# Designing a minibinder against PilZ

The surface this binder covers is a stretch of β-strands and adjoining loops on the pilus assembly protein PilZ from Caldibacillus debilis. The binder is a helical miniprotein of 90 residues. All structures and binding effects here are inferred by computation, not observed.

Target sequence: MLRIGDFLTIEIQEGTRLEKFRSKVADLDEESLYIEYPVNLRTNRTSFLMIGTNMQVSFTRDDSSYLFFTEVTGRVKRELPLLQLKRPGDDEIHRIQRREFVRIKWPVDIAVHPIRNEFSPFCTVTDDISAGGLSFYAPASVPLAENDPFISWIVLPLQSGYQYLKLKSAVVRTERARENANLLSAQFLEKTAQEEQHLMRFVFEVQLALRQKETRFRV

Starting binder: MSEEEKETASPIDLIALRIVKSIHKLGKKLSELTEEEQLKLVEEYKDDFKEIFKGFGIDFDFDLSKIDLNEMAQRGSFVNPDYKDYEFLQ

The predicted pose of the binder on its target:
């Protein structure tokens, strides 16, 4: 699962504080994981960790986040100084939920499609949207409940022009909003790297526009 | 509805709503337009129809003269109740 060159986030509990570090996989063998000396994200300084220090390590692959626990087992010098960790077995690496994405409250036109004709497709606008999911109002008669799949047909208005995304989605939460309407929150189940890039660019463009508007009115 | 009809209905309804939004921005209602005016407006959006079908990967040869904006706005839209600039047609 781990590969040379993977970027790592390290978390260590020091008393009541959680300290976070960044590092990179430098080498691997059957029993050991060798990393560049970690840099503390708060201080931006290289940290020397004691042998026996326990840590939580996370990394990203194919738009999924992975987590394992390990400890410092030694220090070695190869082409540069490296910290030696116990290598986790693949069964010790946990897939955690998708990377947390910034959500913006912004109306985007979408169509909501059933997988197996559970309801008639309908059009609505988002309440909020991120690279990981969206929320929207739906008729109370639509039989979409928590964990139900559907397809989001998204009309994404980028500065470069419209991008059209069809994303398999699942309901995460429902809330009664009005007598005839529910607010549905949903996550995207599968995305290509290109689709995620379009969503992230859209969120960035909206954030930039909102910051420029805020700056004008503050002056 | 066949699978083809369902796959083409949403792109059509999305462009129809885009058209209705443009009418509302001019301070007008769809009911204030004649059938001829609606057909001319739909024709002005013919490239939008082609673009959205291509964008969703649907091969489609649709007769734009069969579009009924009143029917599509009533059938295919559920507007976010808190979005003040996106009104459902009267």
């Amino acid at each position: 699962m781990l590969r040379i060159g993977d970027f790592l986030t390290i978390e260590i509990q020091e008393g009541t504080r959680l300290e976070k570090f960044r590092s990179k996989v430098a080498d691997l063998d059957e029993e050991s994981l060798y990393i560049e000396y970690p840099v503390n994200l708060r201080t931006n300084r290289t940290s020397f960790l004691m042998i026996g220090t326990n840590m939580q390590v996370s990394f990203t692959r194919d738009d999924s986040s992975y987590l394992f626990f390990t400890e410092v087992t030694g220090r070695v010098k190869r082409e540069l100084p490296l910290l030696q960790l116990k290598r986790p077995g693949d069964d010790e690496i946990h897939r955690i939920q998708r990377r947390e994405f910034v959500r913006i409250k912004w109306p985007v036109d979408i169509a909501v499609h059933p997988i197996r004709n559970e309801f008639s497709p309908f059009c609505t606008v988002t309440d909020d949207i991120s690279a990981g999911g969206l929320s929207f109002y739906a008729p109370a008669s639509v039989p979409l409940a928590e964990n139900d799949p559907f397809i989001s047909w998204i009309v994404l208005p980028l500065q470069s022009g419209y991008q059209y995304l069809k994303l398999k989605s699942a309901v995460v939460r429902t809330e009664r909003a009005r007598e005839n309407a529910n607010l549905l929150s949903a996550q995207f189940l599968e995305k290509t790297a290109q689709e995620e890039q379009h969503l992230m660019r859209f969120v960035f463009e909206v954030q930039l526009a909102l910051r420029q508007k805020e700056t004008r009115f503050r002056v | 509805m066949s699978e083809e009809e369902k796959e083409t209905a949403s792109p059509i309804d999305l462009i129809a709503l885009r058209i209705v939004k443009s009418i509302h921005k001019l301070g007008k209602k769809l009911s204030e337009l004649t059938e001829e005016e609606q057909l001319k407006l739909v024709e002005e959006y013919k490239d939008d129809f082609k673009e959205i079908f291509k964008g969703f990967g649907i091969d489609f040869d649709f007769d734009l003269s069969k579009i009924d904006l009143n029917e599509m706005a009533q059938r295919g839209s559920f507007v976010n109740p808190d979005y003040k600039d996106y009104e459902f047609l009267q």

Each step mutates the reference, the best design so far, and is compared with it. Mutations always refer to the binder.

## Helix 1 and the target's strands

Step 1. What does P11L, in helix 1, do to binding?

Prediction: affinity increases, and this design becomes the reference. Like proline, leucine packs against the target's Trp153. It probably suits a helix better and offers the indole ring a more adaptable hydrophobic partner.

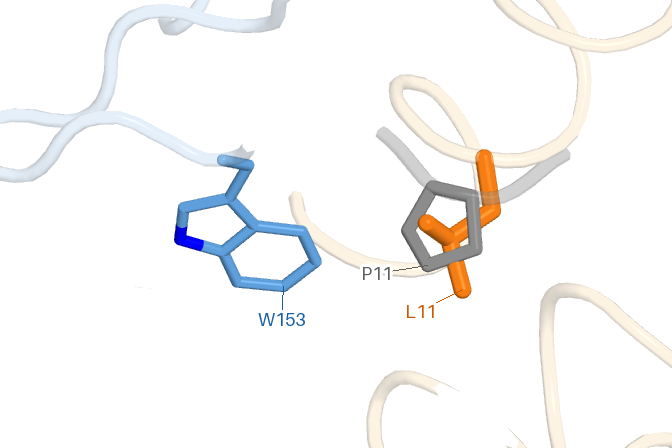
P11L beside target Trp153, with the old side chain gray, the new one orange and target residues blue. Each close-up shows one of several predicted models, with close polar atoms joined by dashes; a bond that most other predictions lack is treated as absent in the text.

Step 2. How does S10T in helix 1 fare with S77I in a loop?

Prediction: the pair increases affinity, and both mutations are carried forward. Threonine keeps serine's hydrogen bond to target His113 and, with its extra methyl group, also packs against His113 and Pro121. Ile77 grazes target Cys123 and Thr124, where serine had no lasting contact. Either mutation could be responsible.

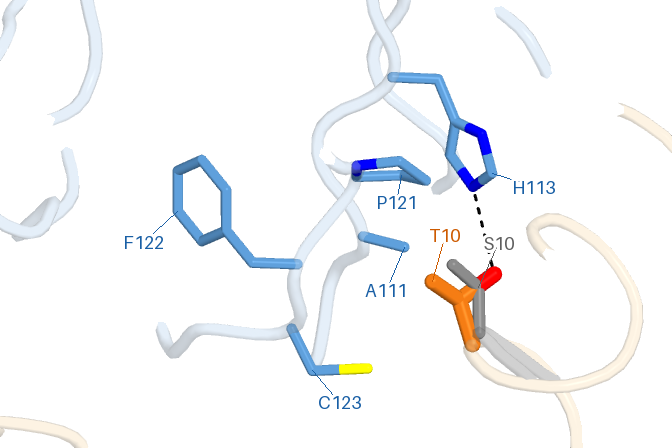
S10T with target Ala111, His113, Pro121, Phe122 and Cys123.

Step 3. What follows from R18Q, further along helix 1?

Prediction: affinity decreases, so arginine stays. Arg18 hydrogen-bonds to target Tyr162 and Tyr164 and lies against Tyr162. Glutamine only skims the surface, apparently too short to engage both tyrosines.

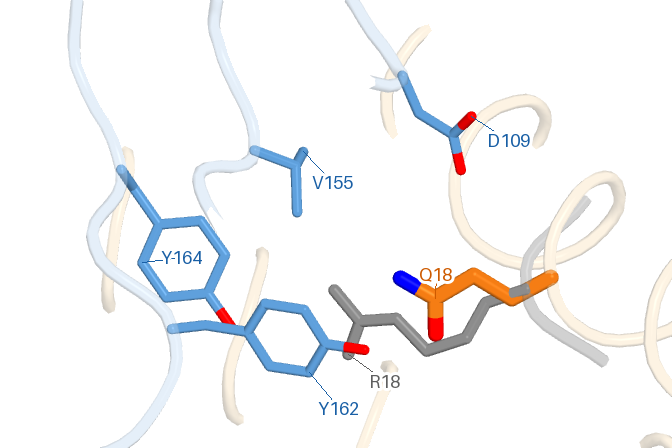
R18Q with target Asp109, Val155, Tyr162 and Tyr164.

Step 4. What if helix 1 takes E3D and D13S?

Prediction: affinity decreases, and neither is kept. Before and after, position 3 just brushes target Asn117 and position 13 target Cys123. These marginal contacts do not explain the result, though others rearrange along the helix.

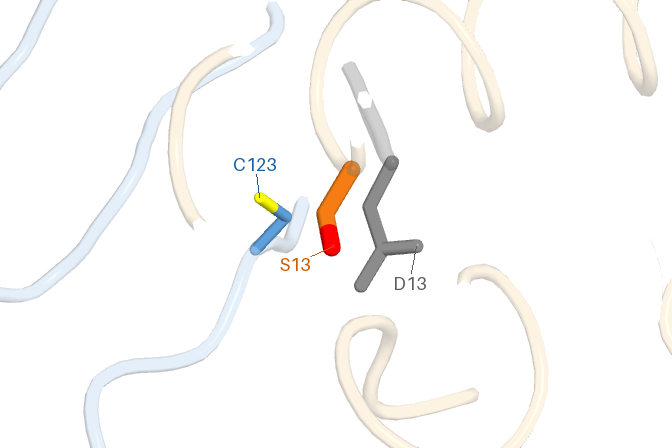
D13S beside target Cys123.

Step 5. What about T10M in helix 1 with Y86L in the C-terminal loop?

Prediction: affinity decreases sharply, and the reference stands. Methionine reaches target Ala111 and Trp153 but cannot supply threonine's hydrogen bond to His113. Tyr86 packs against target Pro107, Asp109 and Val125 and hydrogen-bonds to Asp109; leucine retains only Val125. Either lost hydroxyl could matter.

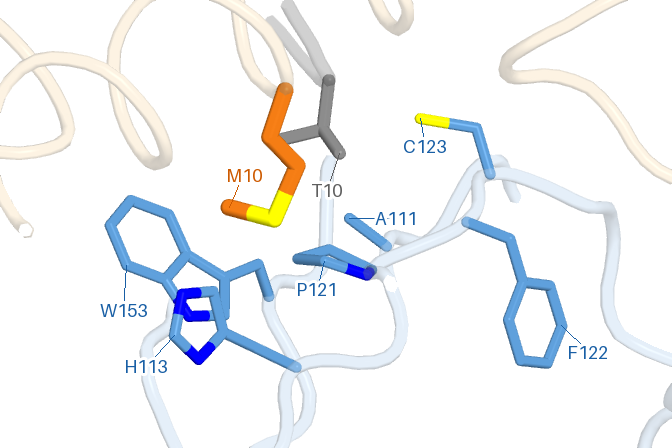
T10M with target Ala111, His113, Pro121, Cys123 and Trp153.

## The C-terminal loop and helix 2

Step 6. How does the loop respond to N80D?

Prediction: affinity decreases, so asparagine remains. Asn80 hydrogen-bonds to target Asp127, whereas aspartate packs against target Tyr137 and forms a salt bridge with Arg178. Placing a negative charge near Asp127 may cost more than that bridge returns.

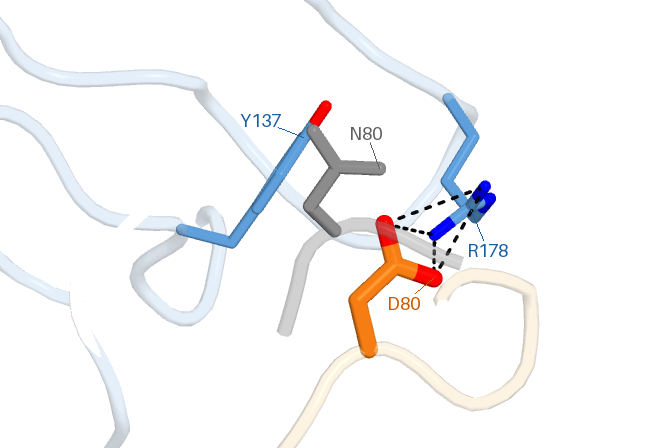
N80D with target Tyr137 and Arg178, the old binder overlaid on the new pose.

Step 7. What happens when helix 2 receives E51R and F56W?

Prediction: a large decrease in affinity rules out the pair. Glu51 packs against and hydrogen-bonds to target Tyr164, which arginine scarcely meets. Phe56 nestles among target Trp153, Val155, Tyr164, Leu165 and Lys166, with a backbone hydrogen bond to Lys166. Tryptophan keeps only Trp153 and Tyr164, perhaps because it is too bulky, though the two effects cannot be separated.

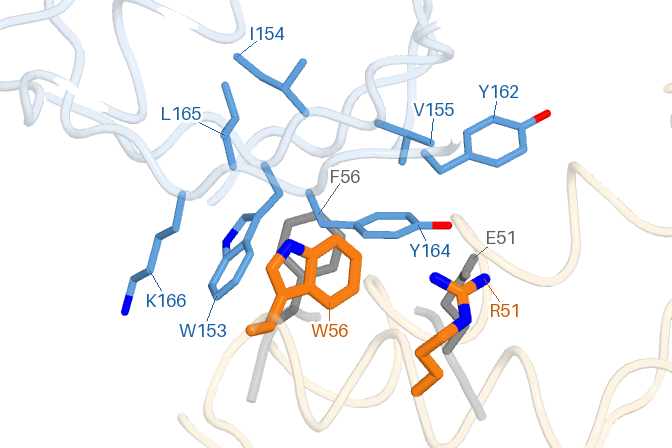
F56W and E51R with target Trp153, Val155, Tyr162, Tyr164, Leu165 and Lys166.

Step 8. And F56M by itself?

Prediction: affinity decreases steeply, and Phe56 stays. The binder adopts a different pose, with methionine touching only target Tyr164. A flexible hydrophobic chain seems a poor substitute for the flat phenyl ring.

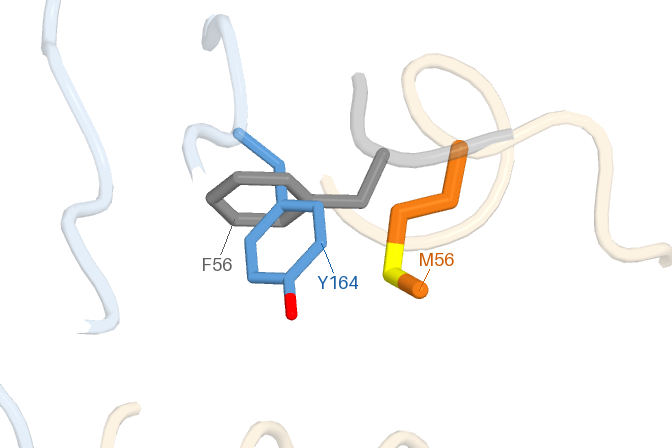
F56M beside target Tyr164, the old binder overlaid on the new pose.

## Along helix 1 and into the loop

Step 9. Where do T10L and the loop mutation Y83K lead?

Prediction: affinity decreases greatly, and both are dropped. Leucine packs against target Ala111, Pro121, Phe122 and Trp153 but gives up the hydrogen bond to His113. Tyr83 lies against target Lys105, Trp106 and Pro107 and hydrogen-bonds to the backbone of Trp106 and Asp127; lysine holds no stable contact. Both losses may contribute.

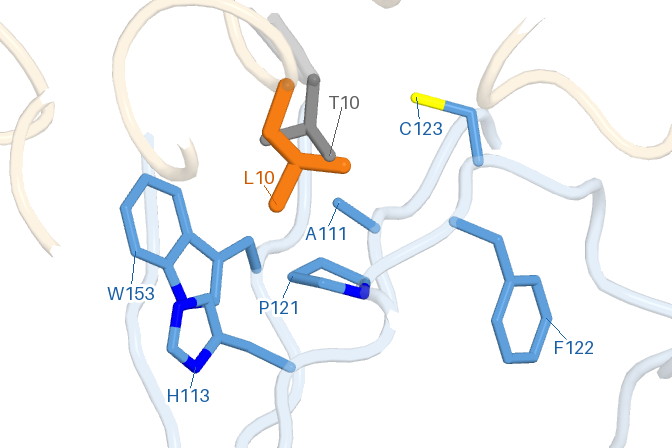
T10L with target Ala111, His113, Pro121, Phe122 and Trp153.

Step 10. What do the neighboring mutations D13F and L14I do?

Prediction: the reference stands, as affinity decreases by a wide margin. Phenylalanine packs against target Pro121 and Cys123, where aspartate only grazed Cys123. Leu14 touches target Asp109, Ile110, Cys123 and Val155, while isoleucine meets Ala111 and Val155. The pose shifts, possibly because of the new ring's bulk or isoleucine's branching near the backbone.

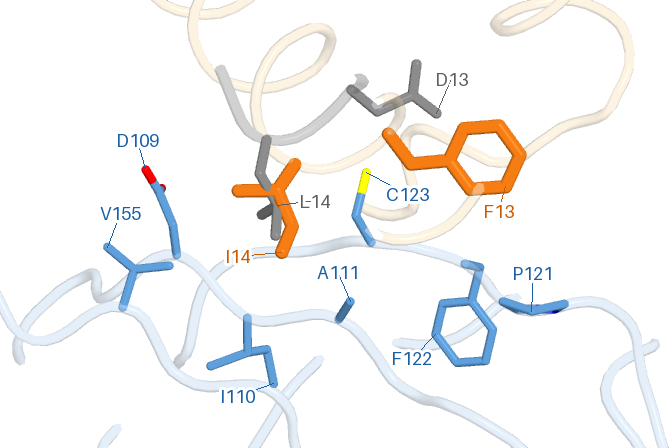
L14I and D13F with target Asp109, Ile110, Ala111, Pro121, Cys123 and Val155.

Step 11. How do L17D and R18S, also in helix 1, compare?

Prediction: affinity decreases sharply, and neither is retained. No reliable pose emerges, so new contacts cannot be read. Leu17 rests against target Asp109, which an aspartate might repel, and serine is probably too short to reach Arg18's tyrosine partners.

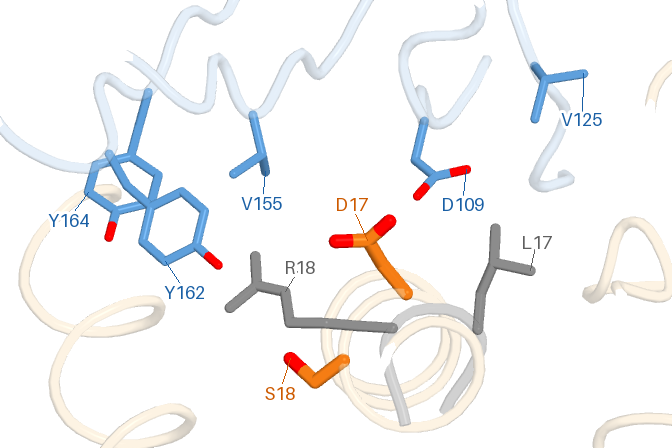
R18S and L17D with target Asp109, Val125, Val155, Tyr162 and Tyr164.

## Helix 2, the loops and their neighbors

Step 12. What is the effect of I52V in helix 2?

Prediction: affinity decreases, leaving isoleucine in place. Both side chains pack against target Tyr164, although valine is one carbon smaller. The binder's Arg18 also loses its hydrogen bond to target Tyr162.

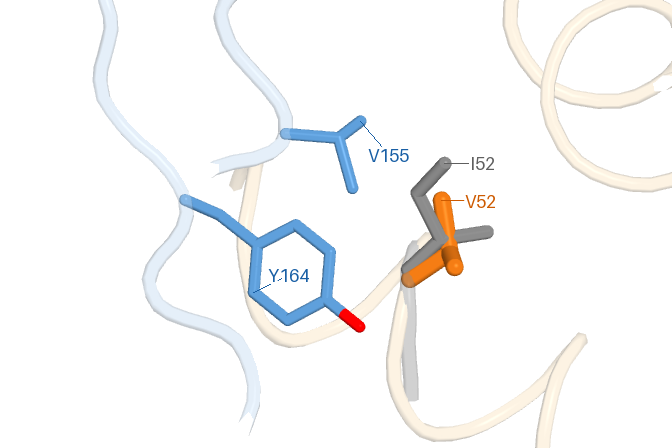
I52V with target Val155 and Tyr164.

Step 13. What if I52V comes with E3K in helix 1?

Prediction: affinity is essentially unchanged, and the reference is kept. Lysine loses glutamate's faint contact with target Asn117, and valine still meets Tyr164. Arg18's bond to Tyr162 is again absent, so neither that loss nor the smaller side chain is always costly. The contacts do not show why E3K might compensate.

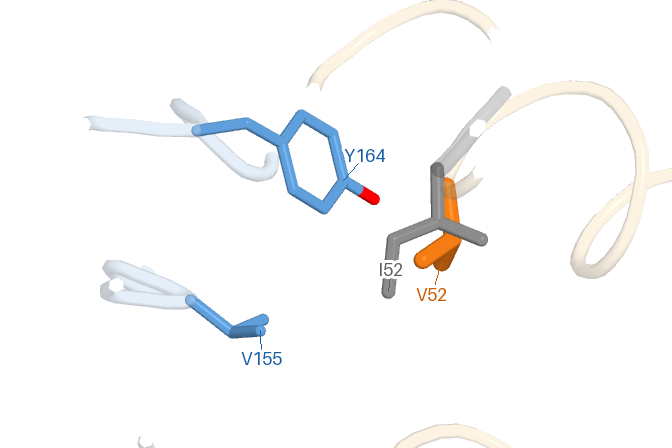
I52V, here in the double mutant, with target Val155 and Tyr164.

Step 14. What comes of T34S in a loop with A73V in helix 3?

Prediction: affinity decreases, and the pair is set aside. Neither position holds a lasting contact with the target before or after. Any effect is presumably indirect, perhaps through the binder's fold.

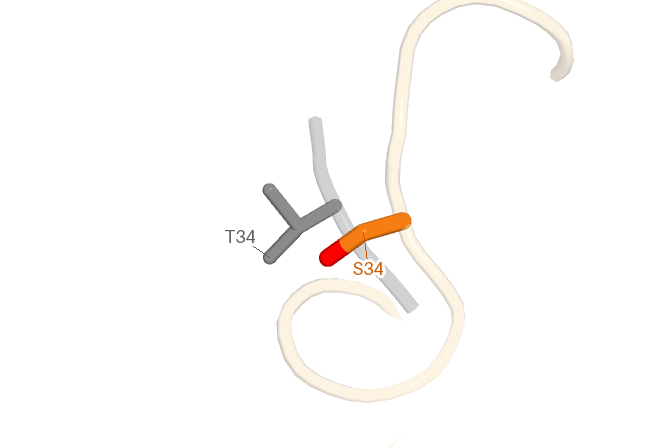
T34S, with no target residue close enough to draw.

Step 15. How does the loop mutation Y83L fare alone?

Prediction: affinity decreases greatly, so Tyr83 stays. Leucine loses all of tyrosine's contacts with target Lys105, Trp106, Pro107 and Asp127, and the pose shifts. Together with Y83K, this suggests that the site needs a ring that can both pack and hydrogen-bond.

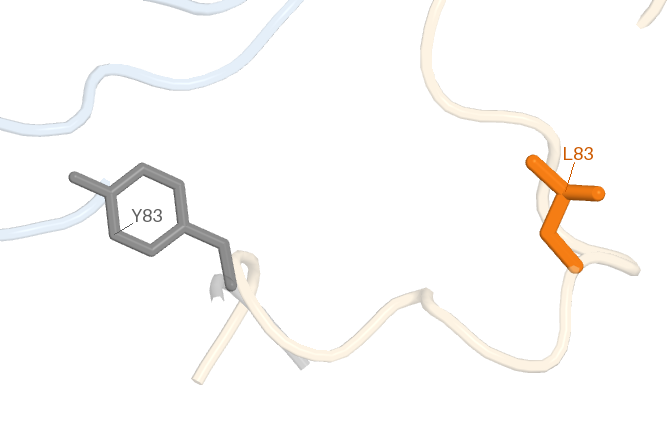
Y83L, the old binder overlaid on the new pose, with no target residue close enough to draw.

Step 16. What about two loop mutations, I58M and I77A?

Prediction: the decrease in affinity is large, and both are discarded. Methionine still packs against target Trp153, while alanine grazes Cys123 but no longer Thr124. These small differences hardly explain the drop, though the binder's Phe56 also loses its packing against target Val155 and its hydrogen bond to Lys166.

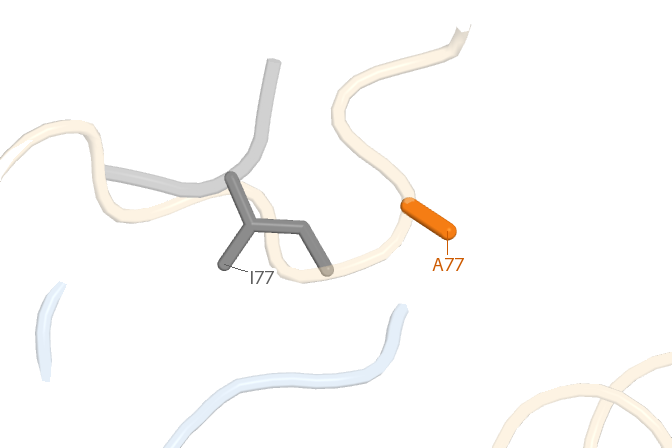
I77A, the old binder overlaid on the new pose, with no target residue close enough to draw.

Step 17. What happens when L11P joins A73V?

Prediction: affinity decreases, and the reference stands. Proline, like leucine, touches target Trp153, and position 73 stays clear of the target. The result agrees with step 1, but A73V may share the responsibility.

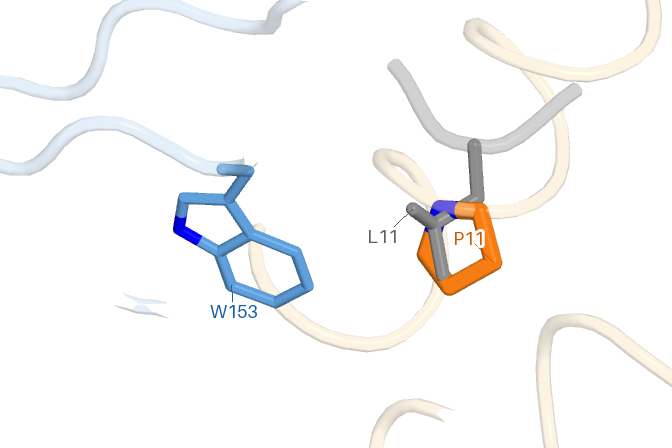
L11P beside target Trp153.

## The whole interface

The best design comes from step 2 and carries P11L, S10T and S77I. Its predicted affinity is far higher than the starting binder's, and its interface is modelled with confidence.

Final binder: MSEEEKETATLIDLIALRIVKSIHKLGKKLSELTEEEQLKLVEEYKDDFKEIFKGFGIDFDFDLSKIDLNEMAQRGIFVNPDYKDYEFLQ

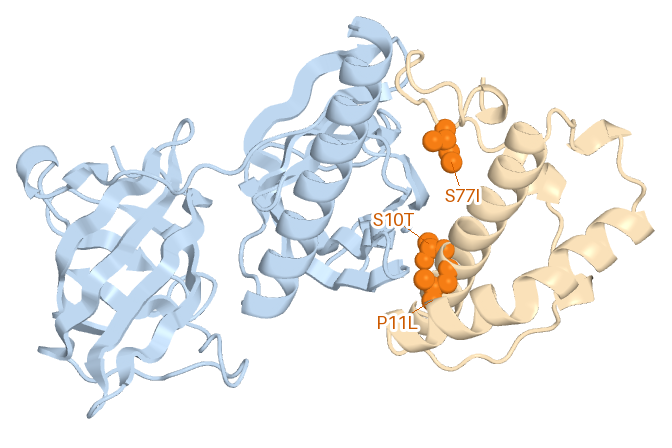
The final complex, with the target pale blue, the binder pale orange and side chains that differ from the start as orange spheres.

The predictions favor a binder that covers the target's strands with well-fitted hydrophobic side chains: Leu11 against Trp153 and, especially, Phe56 among Trp153, Val155 and Tyr164. Around these, they favor the long Arg18 reaching target Tyr162 and Tyr164, a neutral Asn80 beside target Asp127, and Tyr83 on the target's Lys105–Pro107 loop.

Support is less direct for the binder's Thr10, Leu14, Leu17, Glu51, Ile58, Ile77 and Tyr86, which are changed only in pairs. It points to a small hydroxyl-bearing residue facing target His113, hydrogen-bonding partners for Tyr164 and Asp109, and aliphatic packing elsewhere. The evidence for Ile52 is mixed.

The predictions disfavor replacing Phe56 or Tyr83, shortening Arg18, and putting a proline at position 11 or a negative charge at position 80. Extra hydrophobic contact alone does not assure a predicted gain on this surface.